# Designing a minibinder against a Chloroflexota histidinol phosphate phosphatase

The target is a histidinol phosphate phosphatase from Chloroflexota, or possibly one domain of it.

Target sequence: MDEGRRAHVSAVSDLKDAVLLTSELNTLAHYGRAEAWQRLVDATCIQRTWGDAYGYALVATGRAEIMVDPITEVWDCDPLPVTLEEAGGTFTDWRGRPTIYGGEAIATNGMLFEQVMGLVAGTRRAGQRGQTGL

The site spans two helical stretches, A53 to T61 and W75 to A87, along with nearby loops and the N-terminus. It combines nonpolar surface with acidic residues, including D52, D76, D78 and E86. The binder is a helical protein of 81 residues.

Starting binder: SHFYRLIFALFFRAFAKALRKGDEERFEKEVKNLADLFGLDEDFAKKMVEKFKEARKKYNVDDIREAYKDFRKFFEKYFNQ

A model of the two together, with the target as the first chain:
């Protein structure tokens, strides 16, 4: 392995310039995240569905900024957090906790982490935990 | 190292999710994209697809841990030269 070759996230620091990714558009509504997704869409420049793993690859290599998945399995995510963090980014659940056990995941370039969390907080559906109407 | 772990993580995520869904076409697309992104050759990509086909015949969703072991052995063999 070439230790001199290190992936690095992008330095994009404004959501309006960000590329937003997800694996499958239909899962966002199915798992109660349609409103959070729409807030992310409204704030970002480009939105794409390029692949289940490829999206995380694009974030880790600085070619995109945000990857969200509203449903994950532990085996699917097991090695991702460390490698995203080593690239300078973040891998968390949708509450910002760095875990693979959350059943959902968000990867960012780090620069945008707080802005992303601000848009997804409390967002399952009306009547779910969190601030109503958020 | 960082690069090895990143590549492994990404290929495993593609492999595991596609195996669980039974979606060979999705896996082939992701392998091509990941291999192109990281400069991995077509022989590696073909062998990854062959491993996926073997796993689909050998394992079901309850066997993901065994599929992971087979996947890791193949991956380590390629990257340990």
């Amino acid at each position: 392995m070439d230790e001199g070759r290190r992936a690095h996230v992008s330095a994009v620091s404004d959501l309006k310039d960000a590329v937003l990714l997800t694996s499958e558009l239909n899962t966002l509504a199915h798992y109660g995240r349609a409103e959070a997704w729409q807030r992310l869409v409204d704030a970002t420049c480009i939105q794409r569905t390029w692949g289940d793993a490829y999206g995380y690859a694009l974030v880790a290599t600085g070619r995109a900024e945000i990857m969200v998945d509203p449903i994950t399995e532990v085996w699917d995510c097991d090695p991702l957090p460390v490698t995203l963090e080593e690239a300078g980014g973040t891998f968390t659940d949708w509450r910002g906790r760095p875990t693979i056990y959350g059943g959902e995941a968000i990867a960012t370039n780090g620069m945008l982490f707080e802005q992303v969390m601000g848009l997804v907080a409390g967002t399952r559906r009306a009547g779910q935990r969190g601030q109503t109407g958020l | 190292s960082h690069f090895y772990r990143l590549i492994f993580a990404l290929f495993f995520r593609a492999f595991a999710k596609a195996l669980r869904k039974g979606d060979e076409e999705r896996f082939e697309k992701e392998v091509k994209n990941l291999a192109d992104l990281f400069g991995l050759d077509e022989d590696f990509a073909k062998k990854m697809v062959e491993k996926f086909k073997e796993a689909r015949k050998k394992y079901n969703v309850d066997d993901i841990r065994e599929a992971y072991k087979d996947f890791r052995k193949f991956f380590e063999k390629y990257f340990n030269q």

All structures and binding effects here are predicted in silico, not measured. Each mutant is built on the incumbent, the best design so far, and compared with it. Changes always refer to binder residues.

## 1. R5M+L34F

The R5M+L34F changes seem to hurt predicted binding badly. In the incumbent, binder R5 on helix 1 forms a salt bridge with target E86, and L34 on helix 2 rests against target Y54. Methionine removes the charge and phenylalanine adds bulk. The mutant has no reliable pose, and either change could be responsible.

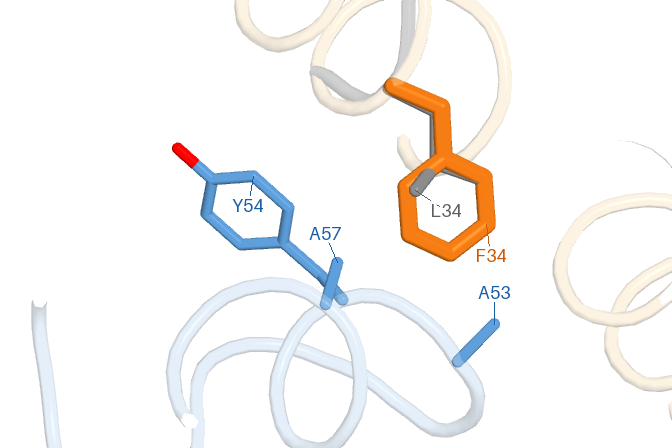
L34F overlaid on the earlier pose near target A53, Y54 and A57, with the old side chain gray, the new one orange and target residues blue. In every panel, a dashed line is a polar contact in that particular model; the discussion ignores those that don't recur across predictions.

## 2. K17T+L34Q

In the K17T+L34Q mutant, the predicted interaction is greatly weakened. No dependable complex emerges. Threonine cannot replace the salt bridge from K17, on helix 1, to target D52, and glutamine puts a polar amide where leucine met target Y54.

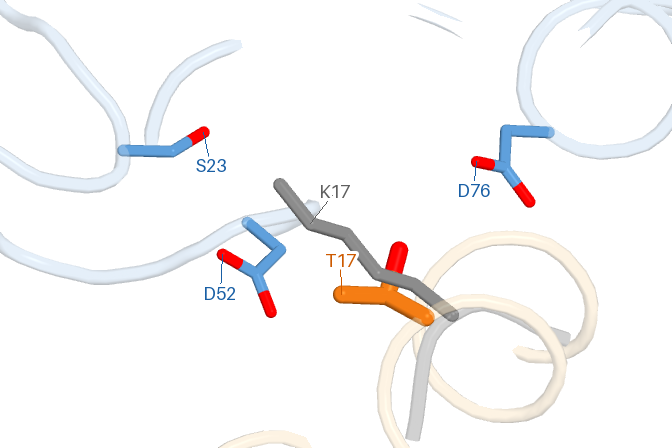
K17T overlaid on the earlier pose near target S23, D52 and D76.

## 3. L6Q+R13E+R26K

With L6Q+R13E+R26K in place, the binder is expected to bind far more loosely, and its position is uncertain. Binder L6 lies against target A60 and T83. Binder R13 pairs with target D69 and hydrogen-bonds to the D52 backbone, while R26 pairs with target E24 and D52. Lysine keeps its charge, but glutamate at 13 may be repelled by this acidic surface.

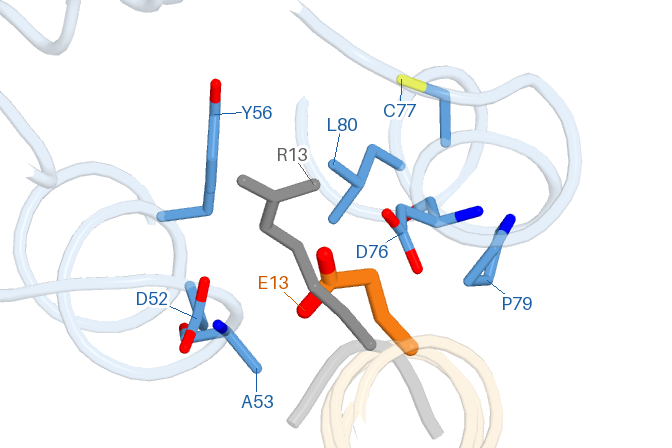
R13E with target D52, A53, Y56 and D76.

## 4. H2W+R20Y+E30L

If H2W+R20Y+E30L is tested, it should come out far behind the incumbent. Each change replaces a polar contact: binder H2 hydrogen-bonds to target E86 and the A7 backbone, R20 pairs with target D76, and E30 bonds to the target backbone from D52 to Y54. The more hydrophobic replacements probably cannot reproduce this network, and no clear pose results.

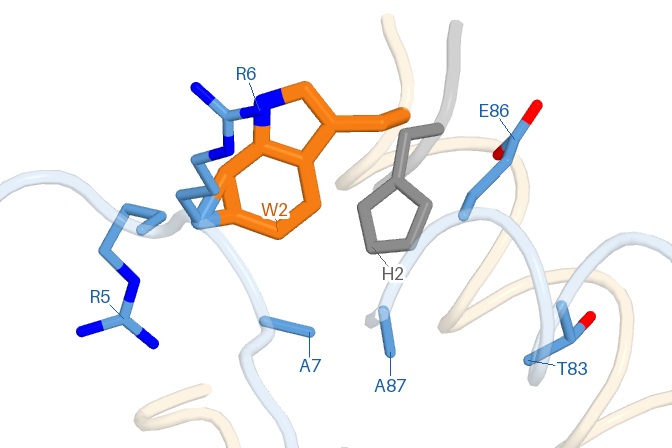
H2W with target R6, A7, E86 and A87.

## 5. F3H+F38L

Set against the incumbent, F3H+F38L is computed to bind much less well. Binder F3 leans on target R5, and F38, on helix 2, covers target A57 and T61. Both replacements offer less nonpolar surface, which may explain why the mutant cannot be placed reliably.

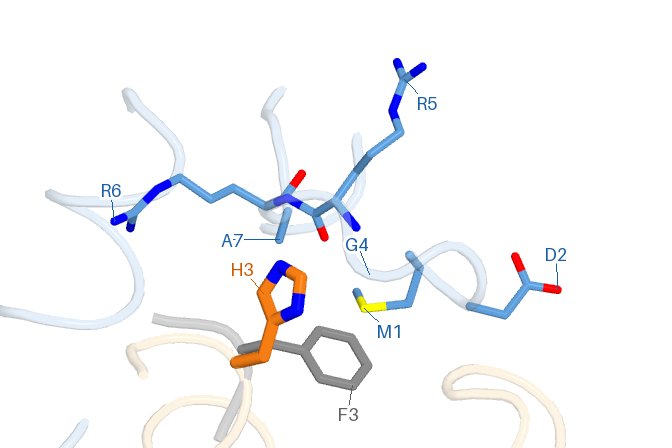
F3H with target M1, D2, R5 and R6.

## 6. F3E+A14L

The F3E+A14L changes seem to hurt predicted binding. Glutamate only grazes the target's N-terminus, giving up the ring's packing against target R5. Leucine at 14 makes no more of target A53 than alanine does. Binder R13 and R26 also lose some contact with target D52.

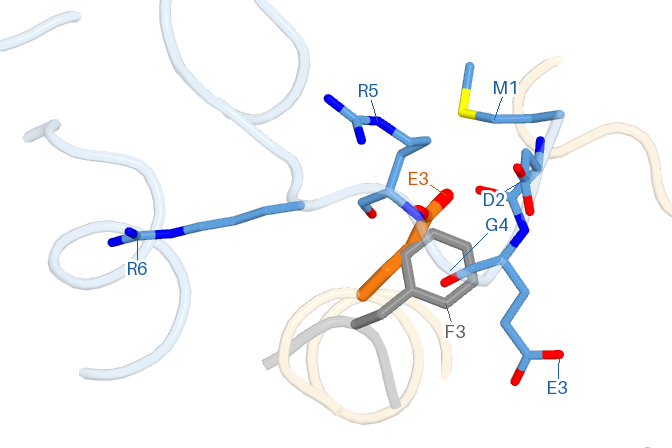
F3E with target M1, D2, R5 and R6.

## 7. L10Y+F12I

In the L10Y+F12I mutant, the modelled interaction is much weaker, with no trustworthy pose. Binder L10 sits against target Y56 and A57, whereas F12 only brushes target W75. A larger, hydroxyl-bearing ring at 10 may fit poorly, though isoleucine at 12 could also disturb helix 1.

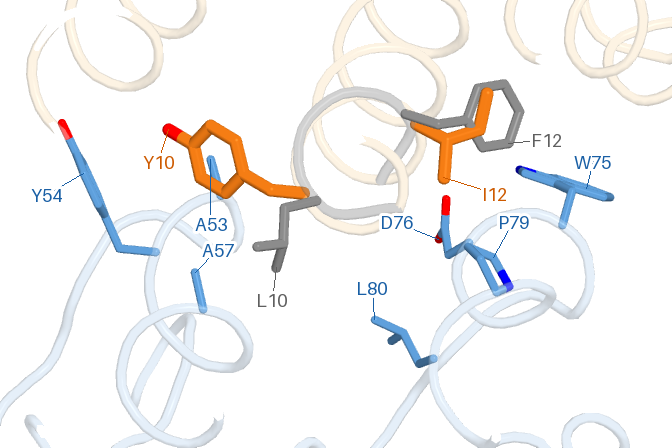
L10Y+F12I with target A53, A57, W75 and L80.

## 8. F3M+L10R

With F3M+L10R, the binder is predicted to hold the target far more loosely. Methionine removes the ring beside target R5, and arginine brings a charge to the nonpolar contact with target Y56 and A57. Burying a charge is usually costly, but without a credible pose this remains an inference.

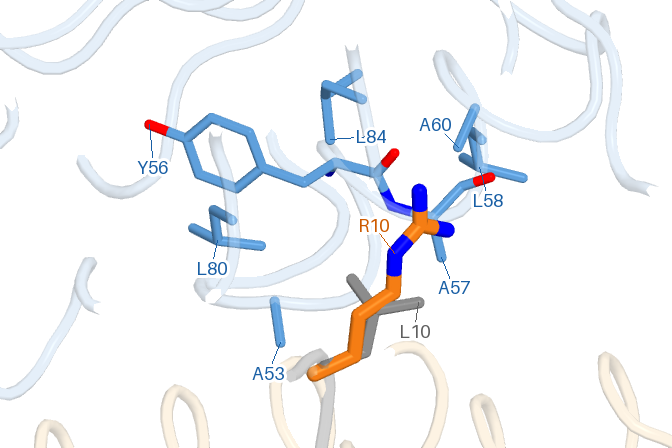
L10R overlaid on the earlier pose near target Y56, A57, A60 and L80.

## 9. F3Y+K17T+R26W

F3Y+K17T+R26W should come out well behind the incumbent in predicted binding. Tyrosine keeps a ring for target R5, but binder positions 17 and 26 give up the charges that pair with target D52 and E24. That loss plausibly explains the lack of a settled pose.

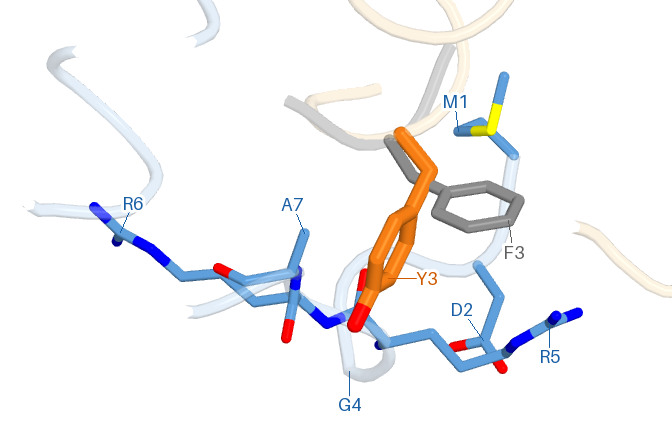
F3Y overlaid on the earlier pose near target D2, R5 and R6.

## 10. L37F+F38L

Compared with the incumbent, L37F+F38L has far inferior predicted binding and no convincing pose. Binder L37 fits against target Y54, A57 and R63, next to F38 on target A57 and T61. The swap preserves composition, suggesting that the placement of bulk matters here.

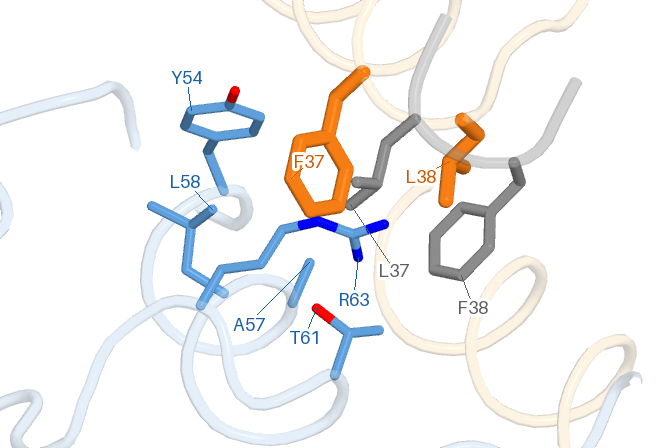
L37F+F38L with target Y54, A57, T61 and R63.

## 11. A9F+R26E+N33K

The A9F+R26E+N33K changes seem to hurt severely, leaving the modelled complex undefined. Binder A9 nestles against target P79 and L80, where a ring may not fit. R26E reverses the charge facing target E24 and D52, and N33K lengthens a side chain touching target Y54.

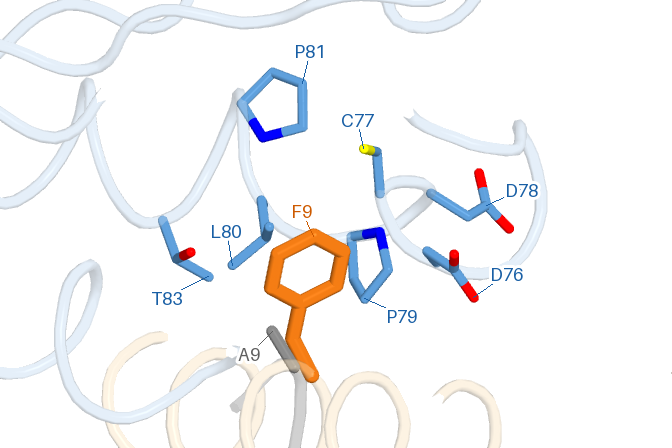
A9F overlaid on the earlier pose near target P79, L80 and T83.

## 12. E30Q+N33L+Y68R

In the E30Q+N33L+Y68R mutant, the predicted interaction is strengthened. Binder E30 places a negative charge beside target D52. Glutamine removes it and still hydrogen-bonds to the target backbone, now at G51, A53 and Y54. Leucine at 33 keeps the contact with target Y54 using a more hydrophobic side chain. On helix 4, Y68 has no lasting contact, whereas arginine reaches target D78 in a salt bridge.

Binder L34 also gains target A53, while R13 and R26 lose some contact with D52. Better charge matching is a likely benefit, though no change is isolated. All three are carried forward.

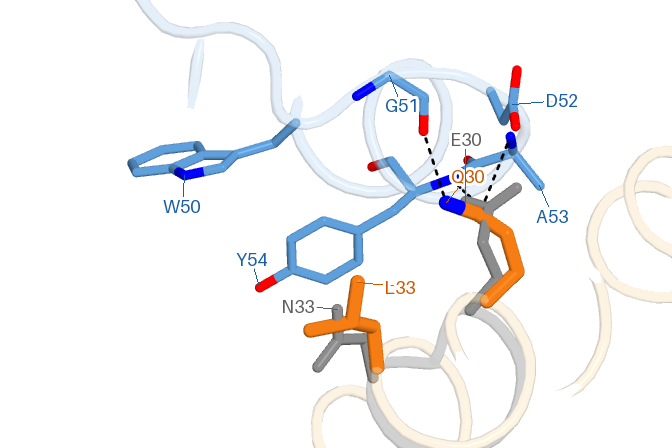
E30Q+N33L with target G51, D52, A53 and Y54.

## 13. R13A+I64F

Once R13A+I64F is introduced, the binder is predicted to bind more tightly. Binder R13 touches target A53, D76 and L80 and pairs with D69, while alanine keeps only L80. On helix 4, phenylalanine at 64 retains isoleucine's contact with target W75 and extends to D78.

Binder L10 gains target T83 and K17 gains D76, although H2 and L6 lose some packing. The larger ring and this resettling may outweigh the lost salt bridge. Both changes join the incumbent.

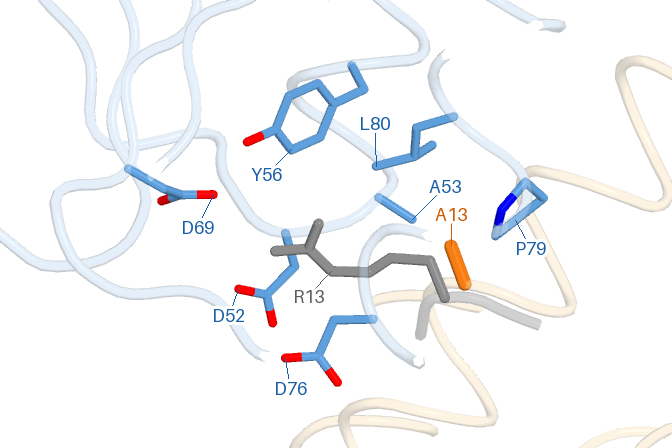
R13A with target A53, D69, D76 and L80.

## 14. R20Q+Q30E

If R20Q+Q30E is tested, it is expected to fall far behind the incumbent. Glutamine at 20 still touches target E73 but loses W75 and the D76 salt bridge. Glutamate at 30 keeps backbone hydrogen bonds but again puts like charge beside target D52, whose salt bridge with binder K17 disappears. Both changes make the binder more negative against an acidic site, probably outweighing a new pairing of binder K21 with target E24.

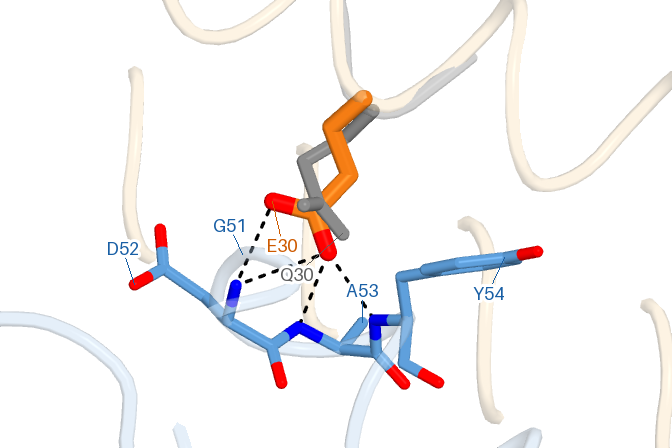
Q30E with target G51, D52, A53 and Y54.

## 15. A13Y+L33K+F79W

Set against the incumbent, A13Y+L33K+F79W is about equal in predicted binding. Tyrosine at 13 spreads from target L80 to D52, A53, Y56, D76 and C77, and hydrogen-bonds to D69. Lysine at 33 still lies on target Y54, though binder L34 loses that contact. Tryptophan at 79, on helix 4, loses phenylalanine's contact with target M1. Gains and losses may cancel, and the incumbent stays.

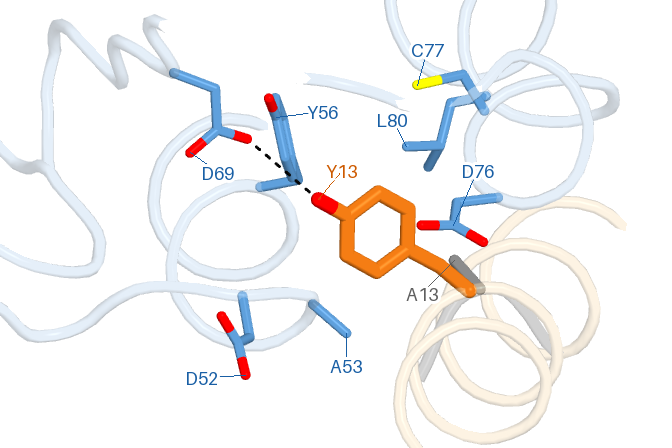
A13Y with target D52, Y56, D69 and L80.

## 16. L6I+A9I+L37A

The L6I+A9I+L37A changes seem very damaging to predicted binding, and no reliable pose remains. Binder L6 now only skims the target. Isoleucine at 9 may crowd target P79, while alanine at 37 is probably too short to cover target Y54, A57 and R63 as leucine does.

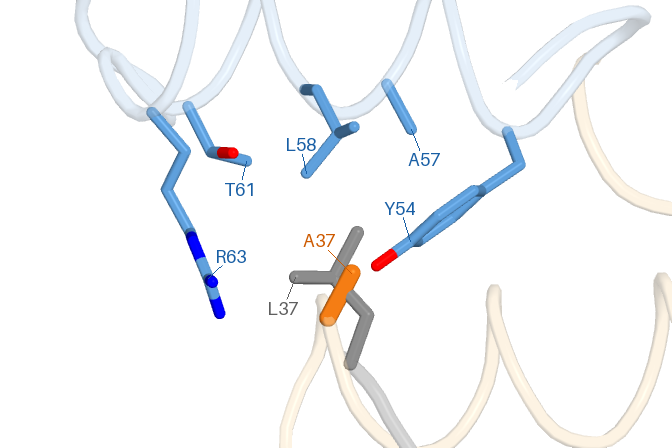
L37A with target Y54, A57 and R63.

## 17. H2Q+A14V+K17R

In the H2Q+A14V+K17R mutant, the computed interaction is greatly weakened. Glutamine at 2 keeps the hydrogen bond to the target A7 backbone but loses R6 and E86. Valine at 14 packs more closely on target A53, and arginine preserves lysine's contacts with target D52 and D76. Binder Q30 loses its bond to the A53 backbone, perhaps displaced by valine, and L10 and A13 lose target T83 and L80.

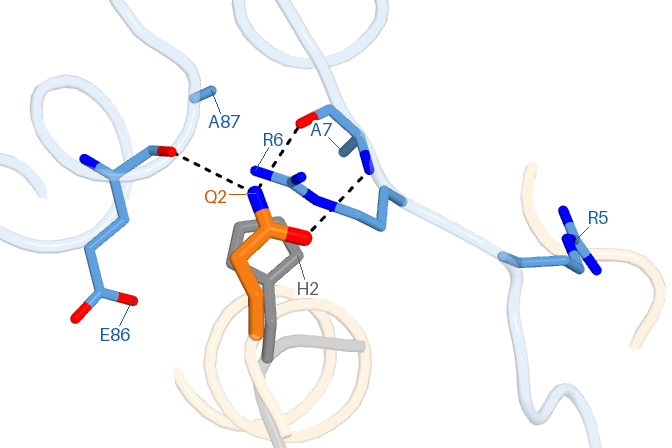
H2Q with target R6, A7 and E86.

## 18. F3Q+L10F+Q30K

With F3Q+L10F+Q30K, the binder is expected to bind much more loosely. Phenylalanine at 10 keeps target Y56, A57 and T83 and adds A60, L80 and L84. However, glutamine at 3 loses firm contact with target M1, D2 and R5. Lysine at 30 touches target D52 but forfeits the backbone hydrogen bonds, and binder H2 loses its bond to target A7. Extra packing apparently cannot compensate.

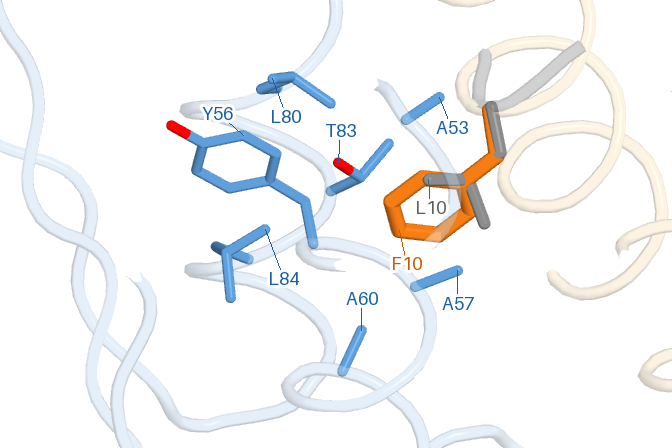
L10F with target Y56, A57, A60 and L80.

## What the predictions favor

The best design is mutant 13, which carries R13A+E30Q+N33L+I64F+Y68R. It has a well-defined modelled interface and far better predicted binding than the start.

Final binder: SHFYRLIFALFFAAFAKALRKGDEERFEKQVKLLADLFGLDEDFAKKMVEKFKEARKKYNVDDFREARKDFRKFFEKYFNQ

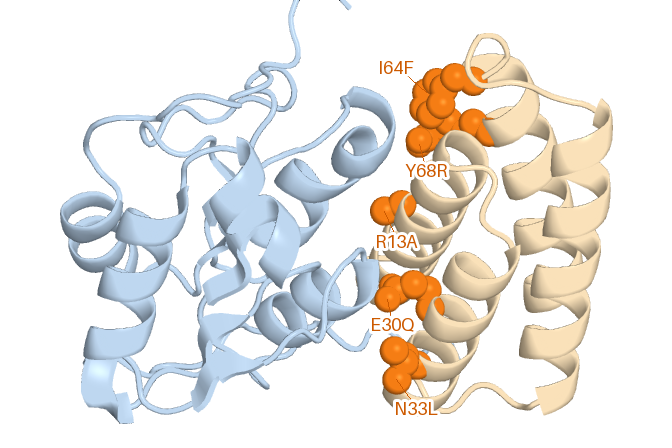
The final complex, with the target pale blue, the binder pale orange and side chains that differ from the start as orange spheres.

Because every mutant combines changes, preferences at single positions are inferred. The predictions favor positive binder residues facing the target's acids: R5 at E86, K17 and R26 at D52, R20 at D76 and R68 at D78. Binder position 30 appears to need a neutral amide that bonds to the target backbone around G51 to Y54.

For packing, they favor binder L10, L34, L37 and F38 along the target helix from A53 to T61, F64 on target W75, and small residues at 9 and 14. Binder H2 and F3 hold the target's N-terminal region, with H2 also reaching E86. Binder positions 13 and 33 look more permissive, accommodating alanine or tyrosine and leucine or lysine, respectively.

The predictions argue against placing negative charge near target D52, removing the salt bridges at binder 17, 20 or 26, and trading polar anchors for extra hydrophobic bulk.